The target was a GIY-YIG domain-containing protein from Alphaproteobacteria.

Target sequence: MPVQAGFVYVIGCADARGYVTYVGWTVDLDRRLARHNAGTGAKSTRGRVWSLLYAERLGDRRAAMSREWNLKRDRALRRRLALAAQGLG

Starting nanobody, numbered sequentially along the chain: EVQLVESGGGVVQPGGSLRLSCAASGFTSSIVMMYWYRQAAGIERELIASIVRFGVTRYVDSVKGRFTISRDNSENTMYLQMNSLRAEDTGLYYCASLSAVRGGGGSRFTDYWGQGTLVTVSS

Backbone model:
Amino acid sequence: MPVQAGFVYVIGCADARGYVTYVGWTVDLDRRLARHNAGTGAKSTRGRVWSLLYAERLGDRRAAMSREWNLKRDRALRRRLALAAQGLG
Amino acid sequence: EVQLVESGGGVVQPGGSLRLSCAASGFTSSIVMMYWYRQAAGIERELIASIVRFGVTRYVDSVKGRFTISRDNSENTMYLQMNSLRAEDTGLYYCASLSAVRGGGGSRFTDYWGQGTLVTVSS
């Protein structure tokens, strides 16, 4: 792929208070997930083990910012992803 | 070798239906999710539908209620049922996948793309 903006993604993790999700974007999905799991990603993702629940490839940076914003607000989708990951959907 | 091959495109009148297929072969890794993208002339490729490994689906607003993505795991094939087609649905439709491949210290995610199948909606 010559030019690519990267991915917008949803990761999930089982926590003592329930299943939690986090939405982000990155040009390198492998590196970003590794950073979340190493505790060097985002403050809210420290101390947890994360799995990829959803991702989509985006063609430019402006689209990535817009999709991340929309995905953060799509609570219904994130809930469905969380239930499916736990085998409850 | 990993391949995604789309089929089912063609010429159809407004209000008509088409069913696209995406046959996946050569995968030795876990397919995390699969997608349909489309590209009309002069604009960038757009994600229109996706399905994750456990069956959760997502659609962009412009196709909700008209398009249905599904997957047949026994045949390793994904489908897009397109109903109530409109002129603005004309474009090249791409099948894509995201797979988790074992890496040294964890998962490696690789996306794969088909070559596309053309859908033309015209009177």

All structures and effects described here were predicted by a model and have not been verified by measurement.

The first mutant carried Ser50→Tyr in the nanobody's CDR2, where the serine had formed a hydrogen bond with target Tyr54. It was predicted to be a far looser binder than the starting nanobody, which remained the working design. The model could not place the mutant reliably on the target, so its contacts were unknown. A bulky ring probably did not fit the space that had held a small hydroxyl.

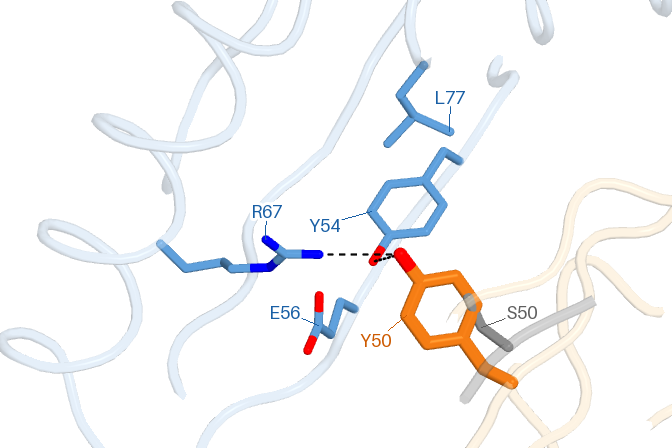
Ser50→Tyr is shown with the old side chain in gray, the new one in orange, and target Tyr54, Glu56, Arg67 and Leu77 in blue. In every panel, a dashed line is a polar contact in that particular model; the text goes by what most predictions agree on, which may be fewer bonds.

Val56→Gln changed a CDR2 residue that rested against Arg80 and Leu81 on a target helix. Engineered into the working design, it greatly loosened predicted binding and was dropped. No trustworthy complex emerged. Glutamine's polar amide was plausibly a poor partner for leucine and the hydrocarbon stretch of arginine.

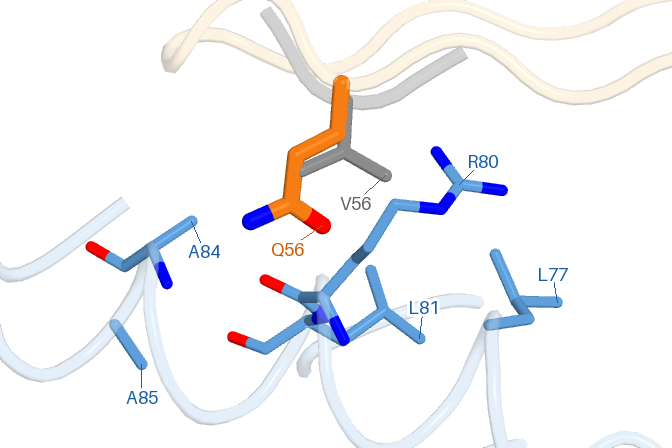
Val56→Gln is laid onto the earlier design's pose, beside target Leu77, Arg80 and Leu81.

Tyr35→Leu, in CDR1, replaced a tyrosine that lay against Ala55 and Glu56 on a target strand and hydrogen-bonded to the Ala55 backbone. With leucine in place, modelled binding fell steeply, so tyrosine stayed. The mutant's position on the target was uncertain. Leucine offered neither a hydroxyl nor a flat ring, and either loss could have mattered.

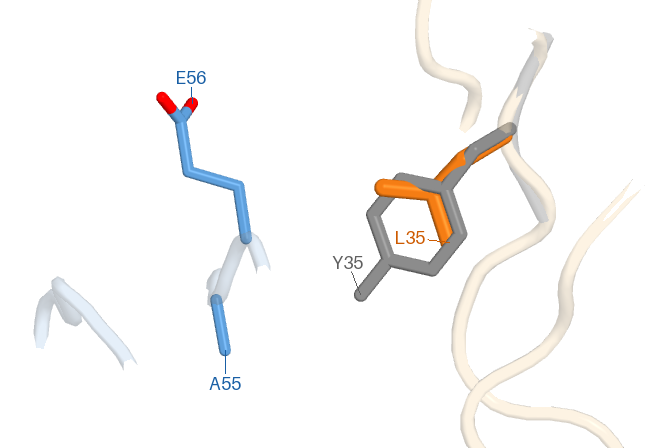
Tyr35→Leu is overlaid on the earlier design's pose, with target Ala55 and Glu56.

Val56→Ile added one carbon to the side chain touching target Arg80 and Leu81. In the computational screen, it was predicted to leave binding about the same, and valine was retained. Isoleucine met the same two residues, suggesting that either branched, nonpolar side chain covered this patch adequately.

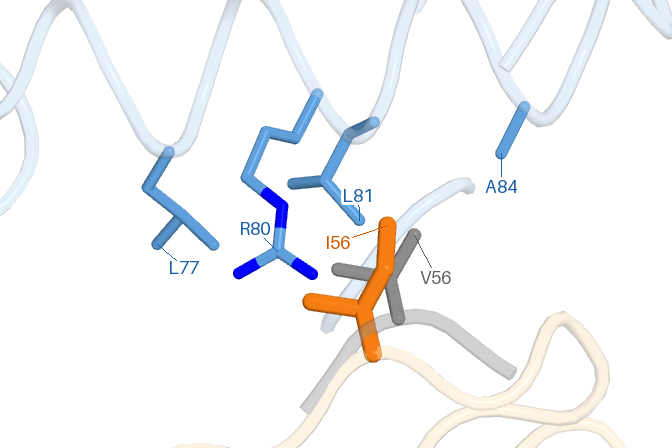
Val56→Ile is shown with target Leu77, Arg80, Leu81 and Ala84.

Val52→Thr swapped a methyl for a hydroxyl in CDR2, where valine had nestled against target Tyr54 and Leu81. The mutant was predicted to bind more tightly and became the working design. Thr52 only grazed target Leu53, Tyr54 and Leu81, while binder Val32 gained contact with target Leu52. Binder Met33 lost touch with target Ala55, binder Tyr35 with target Glu56, and binder Tyr37 gave up its hydrogen bond to the backbone of target Arg57. The nanobody may have settled a little differently, but these contacts did not clearly explain the gain.

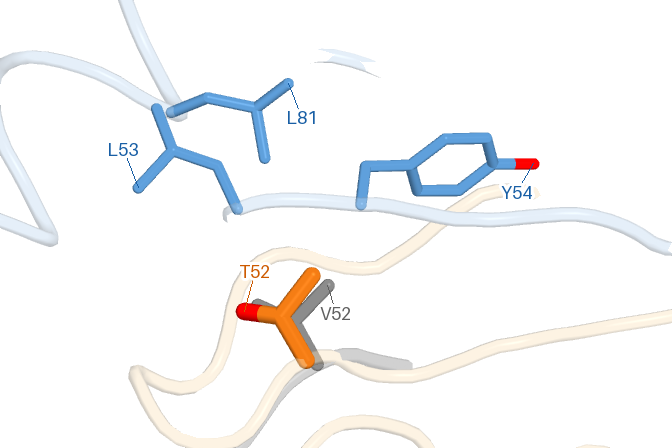
Val52→Thr is shown with target Leu53, Tyr54 and Leu81.

On the Thr52 background, Tyr35→Phe removed the hydroxyl from a residue that touched target Ala55 and hydrogen-bonded to its backbone. Built into the working design, the change loosened predicted binding and was not kept. Phenylalanine made no such bond and merely brushed Ala55. Because only the hydroxyl differed, it was probably what anchored the ring to the strand.

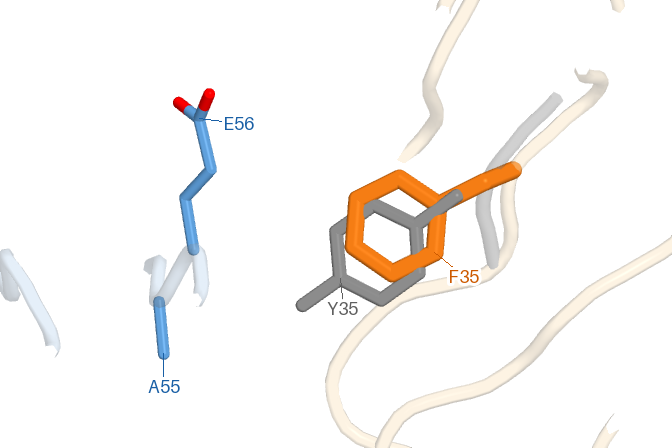
Tyr35→Phe is shown beside target Ala55 and Glu56.

Tyr35→Leu was then tried alongside Thr52, replacing the same partner of target Ala55. With this change in place, computed binding dropped sharply, and tyrosine again stayed. The model found no dependable arrangement for the pair. The larger penalty than with phenylalanine suggested that the ring contributed as well as the hydroxyl.

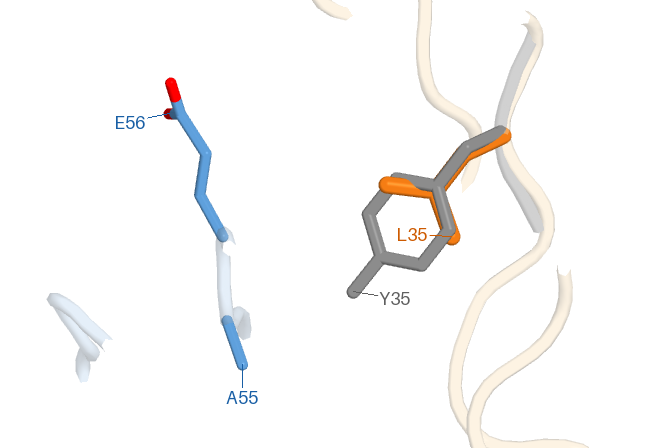
Tyr35→Leu is laid onto the earlier design's pose, near target Ala55 and Glu56.

Phe109→Asn altered a CDR3 residue that pressed against target Leu29, Asp30, Leu33 and Leu52 and made a backbone hydrogen bond with Asp30. The screen predicted much weaker binding, and the change was discarded. No reliable contacts could be assigned. The leucines formed a hydrophobic patch that a small, polar asparagine was unlikely to cover as a phenyl ring had.

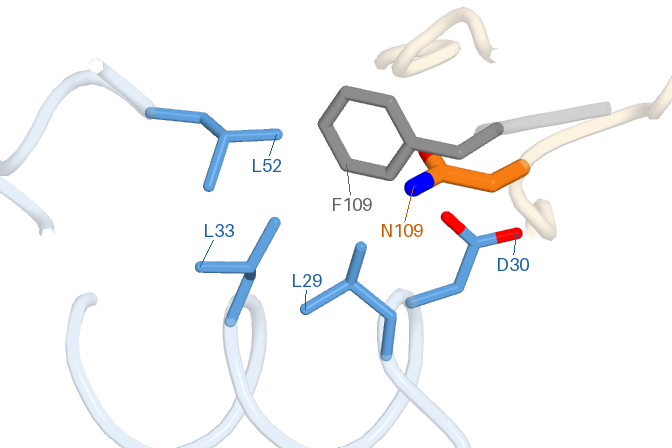
Phe109→Asn is shown among target Leu29, Asp30, Leu33 and Leu52.

Ser107→Lys put a positive charge in CDR3, where serine had lightly touched target Asp30. The mutant was predicted to be on par with the working design, which kept its serine. Lysine made no lasting contact with the target. It probably remained in solvent, a reminder that a nearby acidic residue does not guarantee a salt bridge.

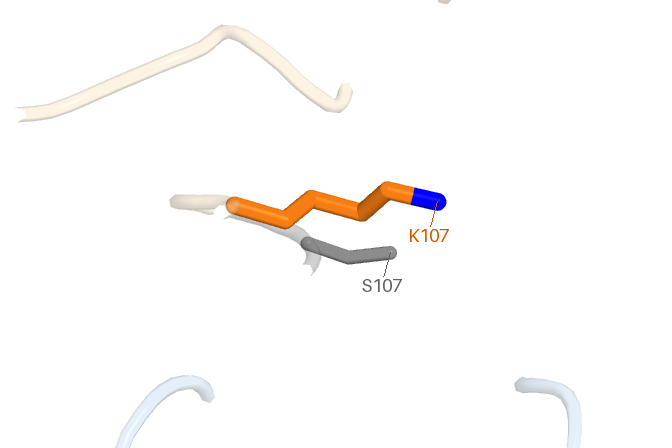
Ser107→Lys is shown with no target residue close enough to be drawn.

Val56→Gln came next on the Thr52 background, where valine still lay against target Arg80 and Leu81. Introduced into the working design, it loosened modelled binding severely and was set aside. Once more the complex could not be modelled with confidence, consistent with this site favoring a nonpolar side chain on either background.

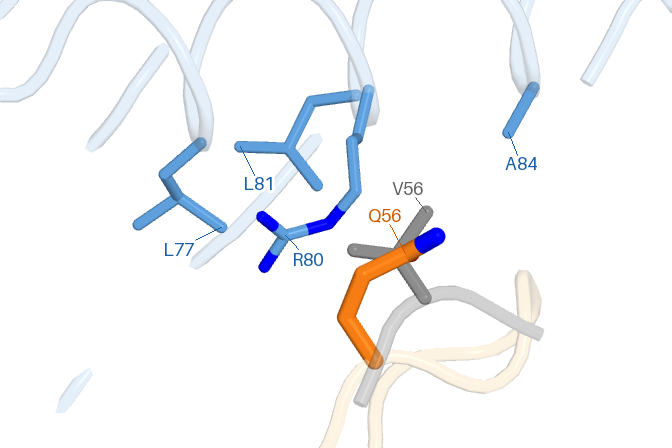
Val56→Gln is shown with target Leu77, Arg80, Leu81 and Ala84.

Leu98→Thr changed the CDR3 residue that leaned on Phe7 in a target strand. With threonine in place, predicted binding fell a long way, so leucine remained. The mutant had no well-defined position on the target. Shorter and more polar, threonine probably could not reproduce leucine's hydrophobic contact with the ring.

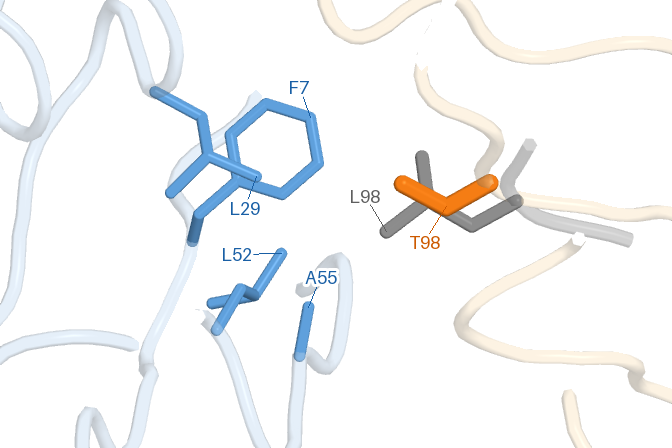
Leu98→Thr is shown with target Phe7, Leu29, Leu52 and Ala55.

Val56→Tyr brought an aromatic ring to the position touching target Arg80 and Leu81. In the screen, it was predicted to weaken binding greatly and was rejected. The model gave no convincing complex. Taken with glutamine and isoleucine, the result suggested that this side chain had to be compact as well as nonpolar.

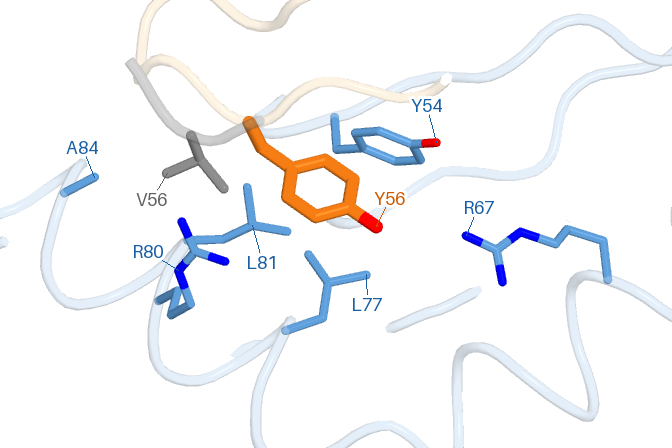
Val56→Tyr is shown among target residues including Tyr54, Leu77, Arg80 and Leu81.

Phe54→Val replaced a CDR2 ring that lay across Ala84 and Ala85 on a target helix. The mutant was predicted to be a looser binder and was not carried forward. Valine kept the Ala84 contact and touched target Leu88 instead of Ala85, while binder Ser50 made a hydrogen bond to target Tyr54 that the working design by then lacked. A broad ring presumably covered the shallow alanine surface better.

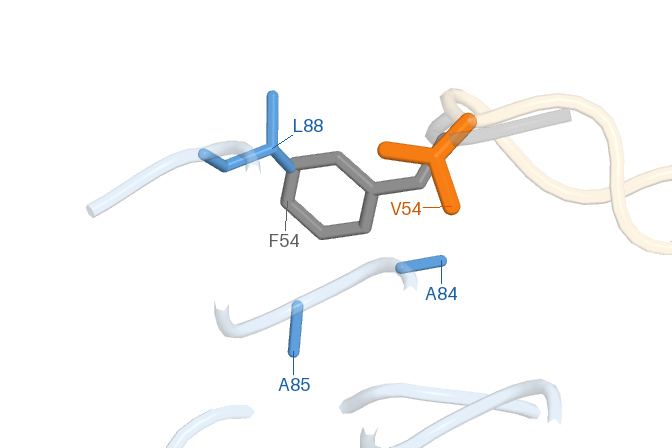
Phe54→Val is shown with target Ala84, Ala85 and Leu88.

Asp111→Glu lengthened a CDR3 side chain that formed a salt bridge with target Arg57. Engineered into the working design, it tightened predicted binding and was kept alongside Thr52. Glutamate preserved the bridge and also settled against target Phe7 and Arg57. Its extra methylene likely supplied the reach for closer packing without sacrificing the charge.

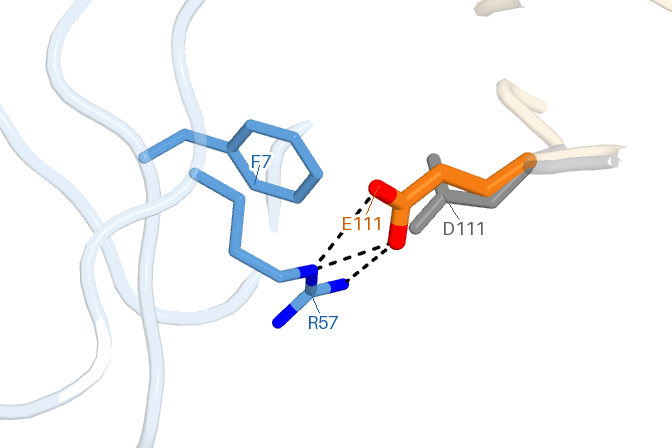
Asp111→Glu is shown with target Phe7 and Arg57.

Arg58→Thr changed a CDR2 residue that touched target Tyr54 and Leu77, hydrogen-bonded to Tyr54, formed a salt bridge with target Glu56 and sat near the like charge of target Arg67. With threonine in place, computed binding rose, and the change joined the working design. Thr58 kept only the contact with Leu77. Relief from charge repulsion, and from the cost of confining a long, flexible side chain, may have outweighed the lost bonds.

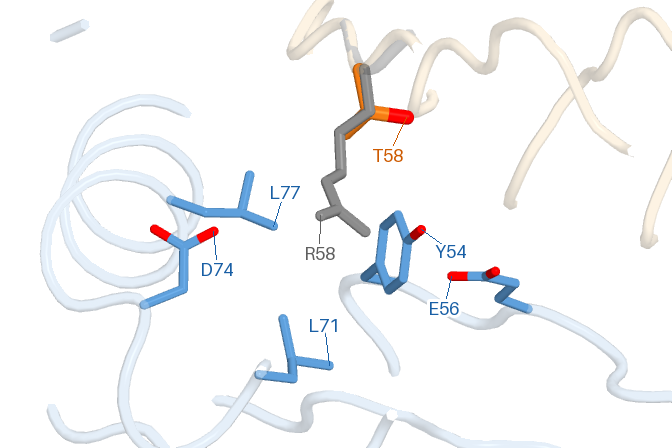
Arg58→Thr is shown with target Tyr54, Glu56, Leu71, Asp74 and Leu77.

Thr57→Asp placed a negative charge on a CDR2 residue whose backbone hydrogen-bonded to target Arg80. The screen predicted essentially unchanged binding, so threonine stayed. Aspartate kept the backbone bond and added a salt bridge with Arg80. The cost of stripping water from both charges may have cancelled their attraction.

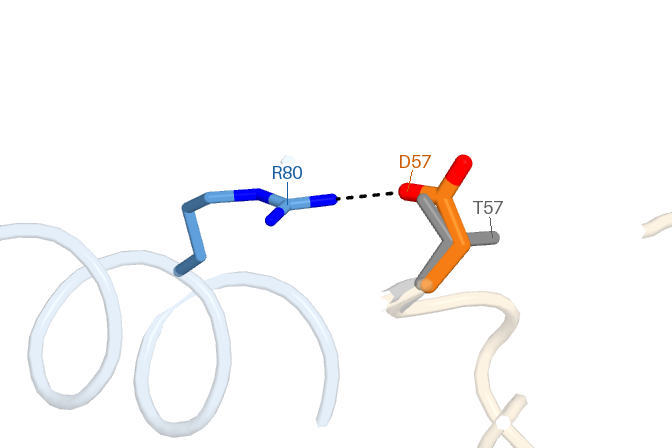
Thr57→Asp is shown beside target Arg80.

The best design of the series carried Val52→Thr/Arg58→Thr/Asp111→Glu. It ranked far above the starting nanobody in predicted binding, and its interface was modelled with moderate confidence.

Final sequence: EVQLVESGGGVVQPGGSLRLSCAASGFTSSIVMMYWYRQAAGIERELIASITRFGVTTYVDSVKGRFTISRDNSENTMYLQMNSLRAEDTGLYYCASLSAVRGGGGSRFTEYWGQGTLVTVSS

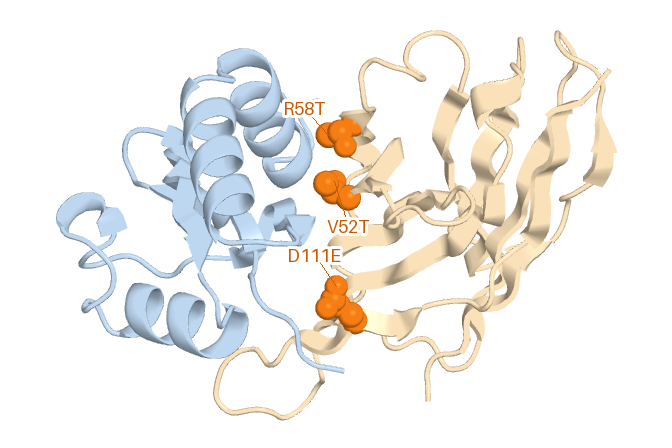
The whole final complex is shown with the target in pale blue, the binder in pale orange and the side chains that differ from the start as orange spheres.

Against this target, the predictions favored a binder with well-fitted hydrophobic contacts. These were Phe109 on the target's Leu29, Leu33 and Leu52, Leu98 on its Phe7, Phe54 across its Ala84 and Ala85, and a compact valine or isoleucine at position 56 against its Arg80 and Leu81. The favored polar anchors were binder Tyr35, with its hydroxyl bonded to the backbone of target Ala55, and binder Glu111, paired with target Arg57. In CDR2, the model preferred serine to tyrosine at 50, threonine to valine at 52, and threonine to arginine at 58.

The predictions argued against bulk at binder positions 50 and 56, polarity at 56, loss of the tyrosine at 35, and smaller side chains at 54, 98 or 109. New charges at 57 and 107 brought no predicted benefit, even where a salt bridge formed.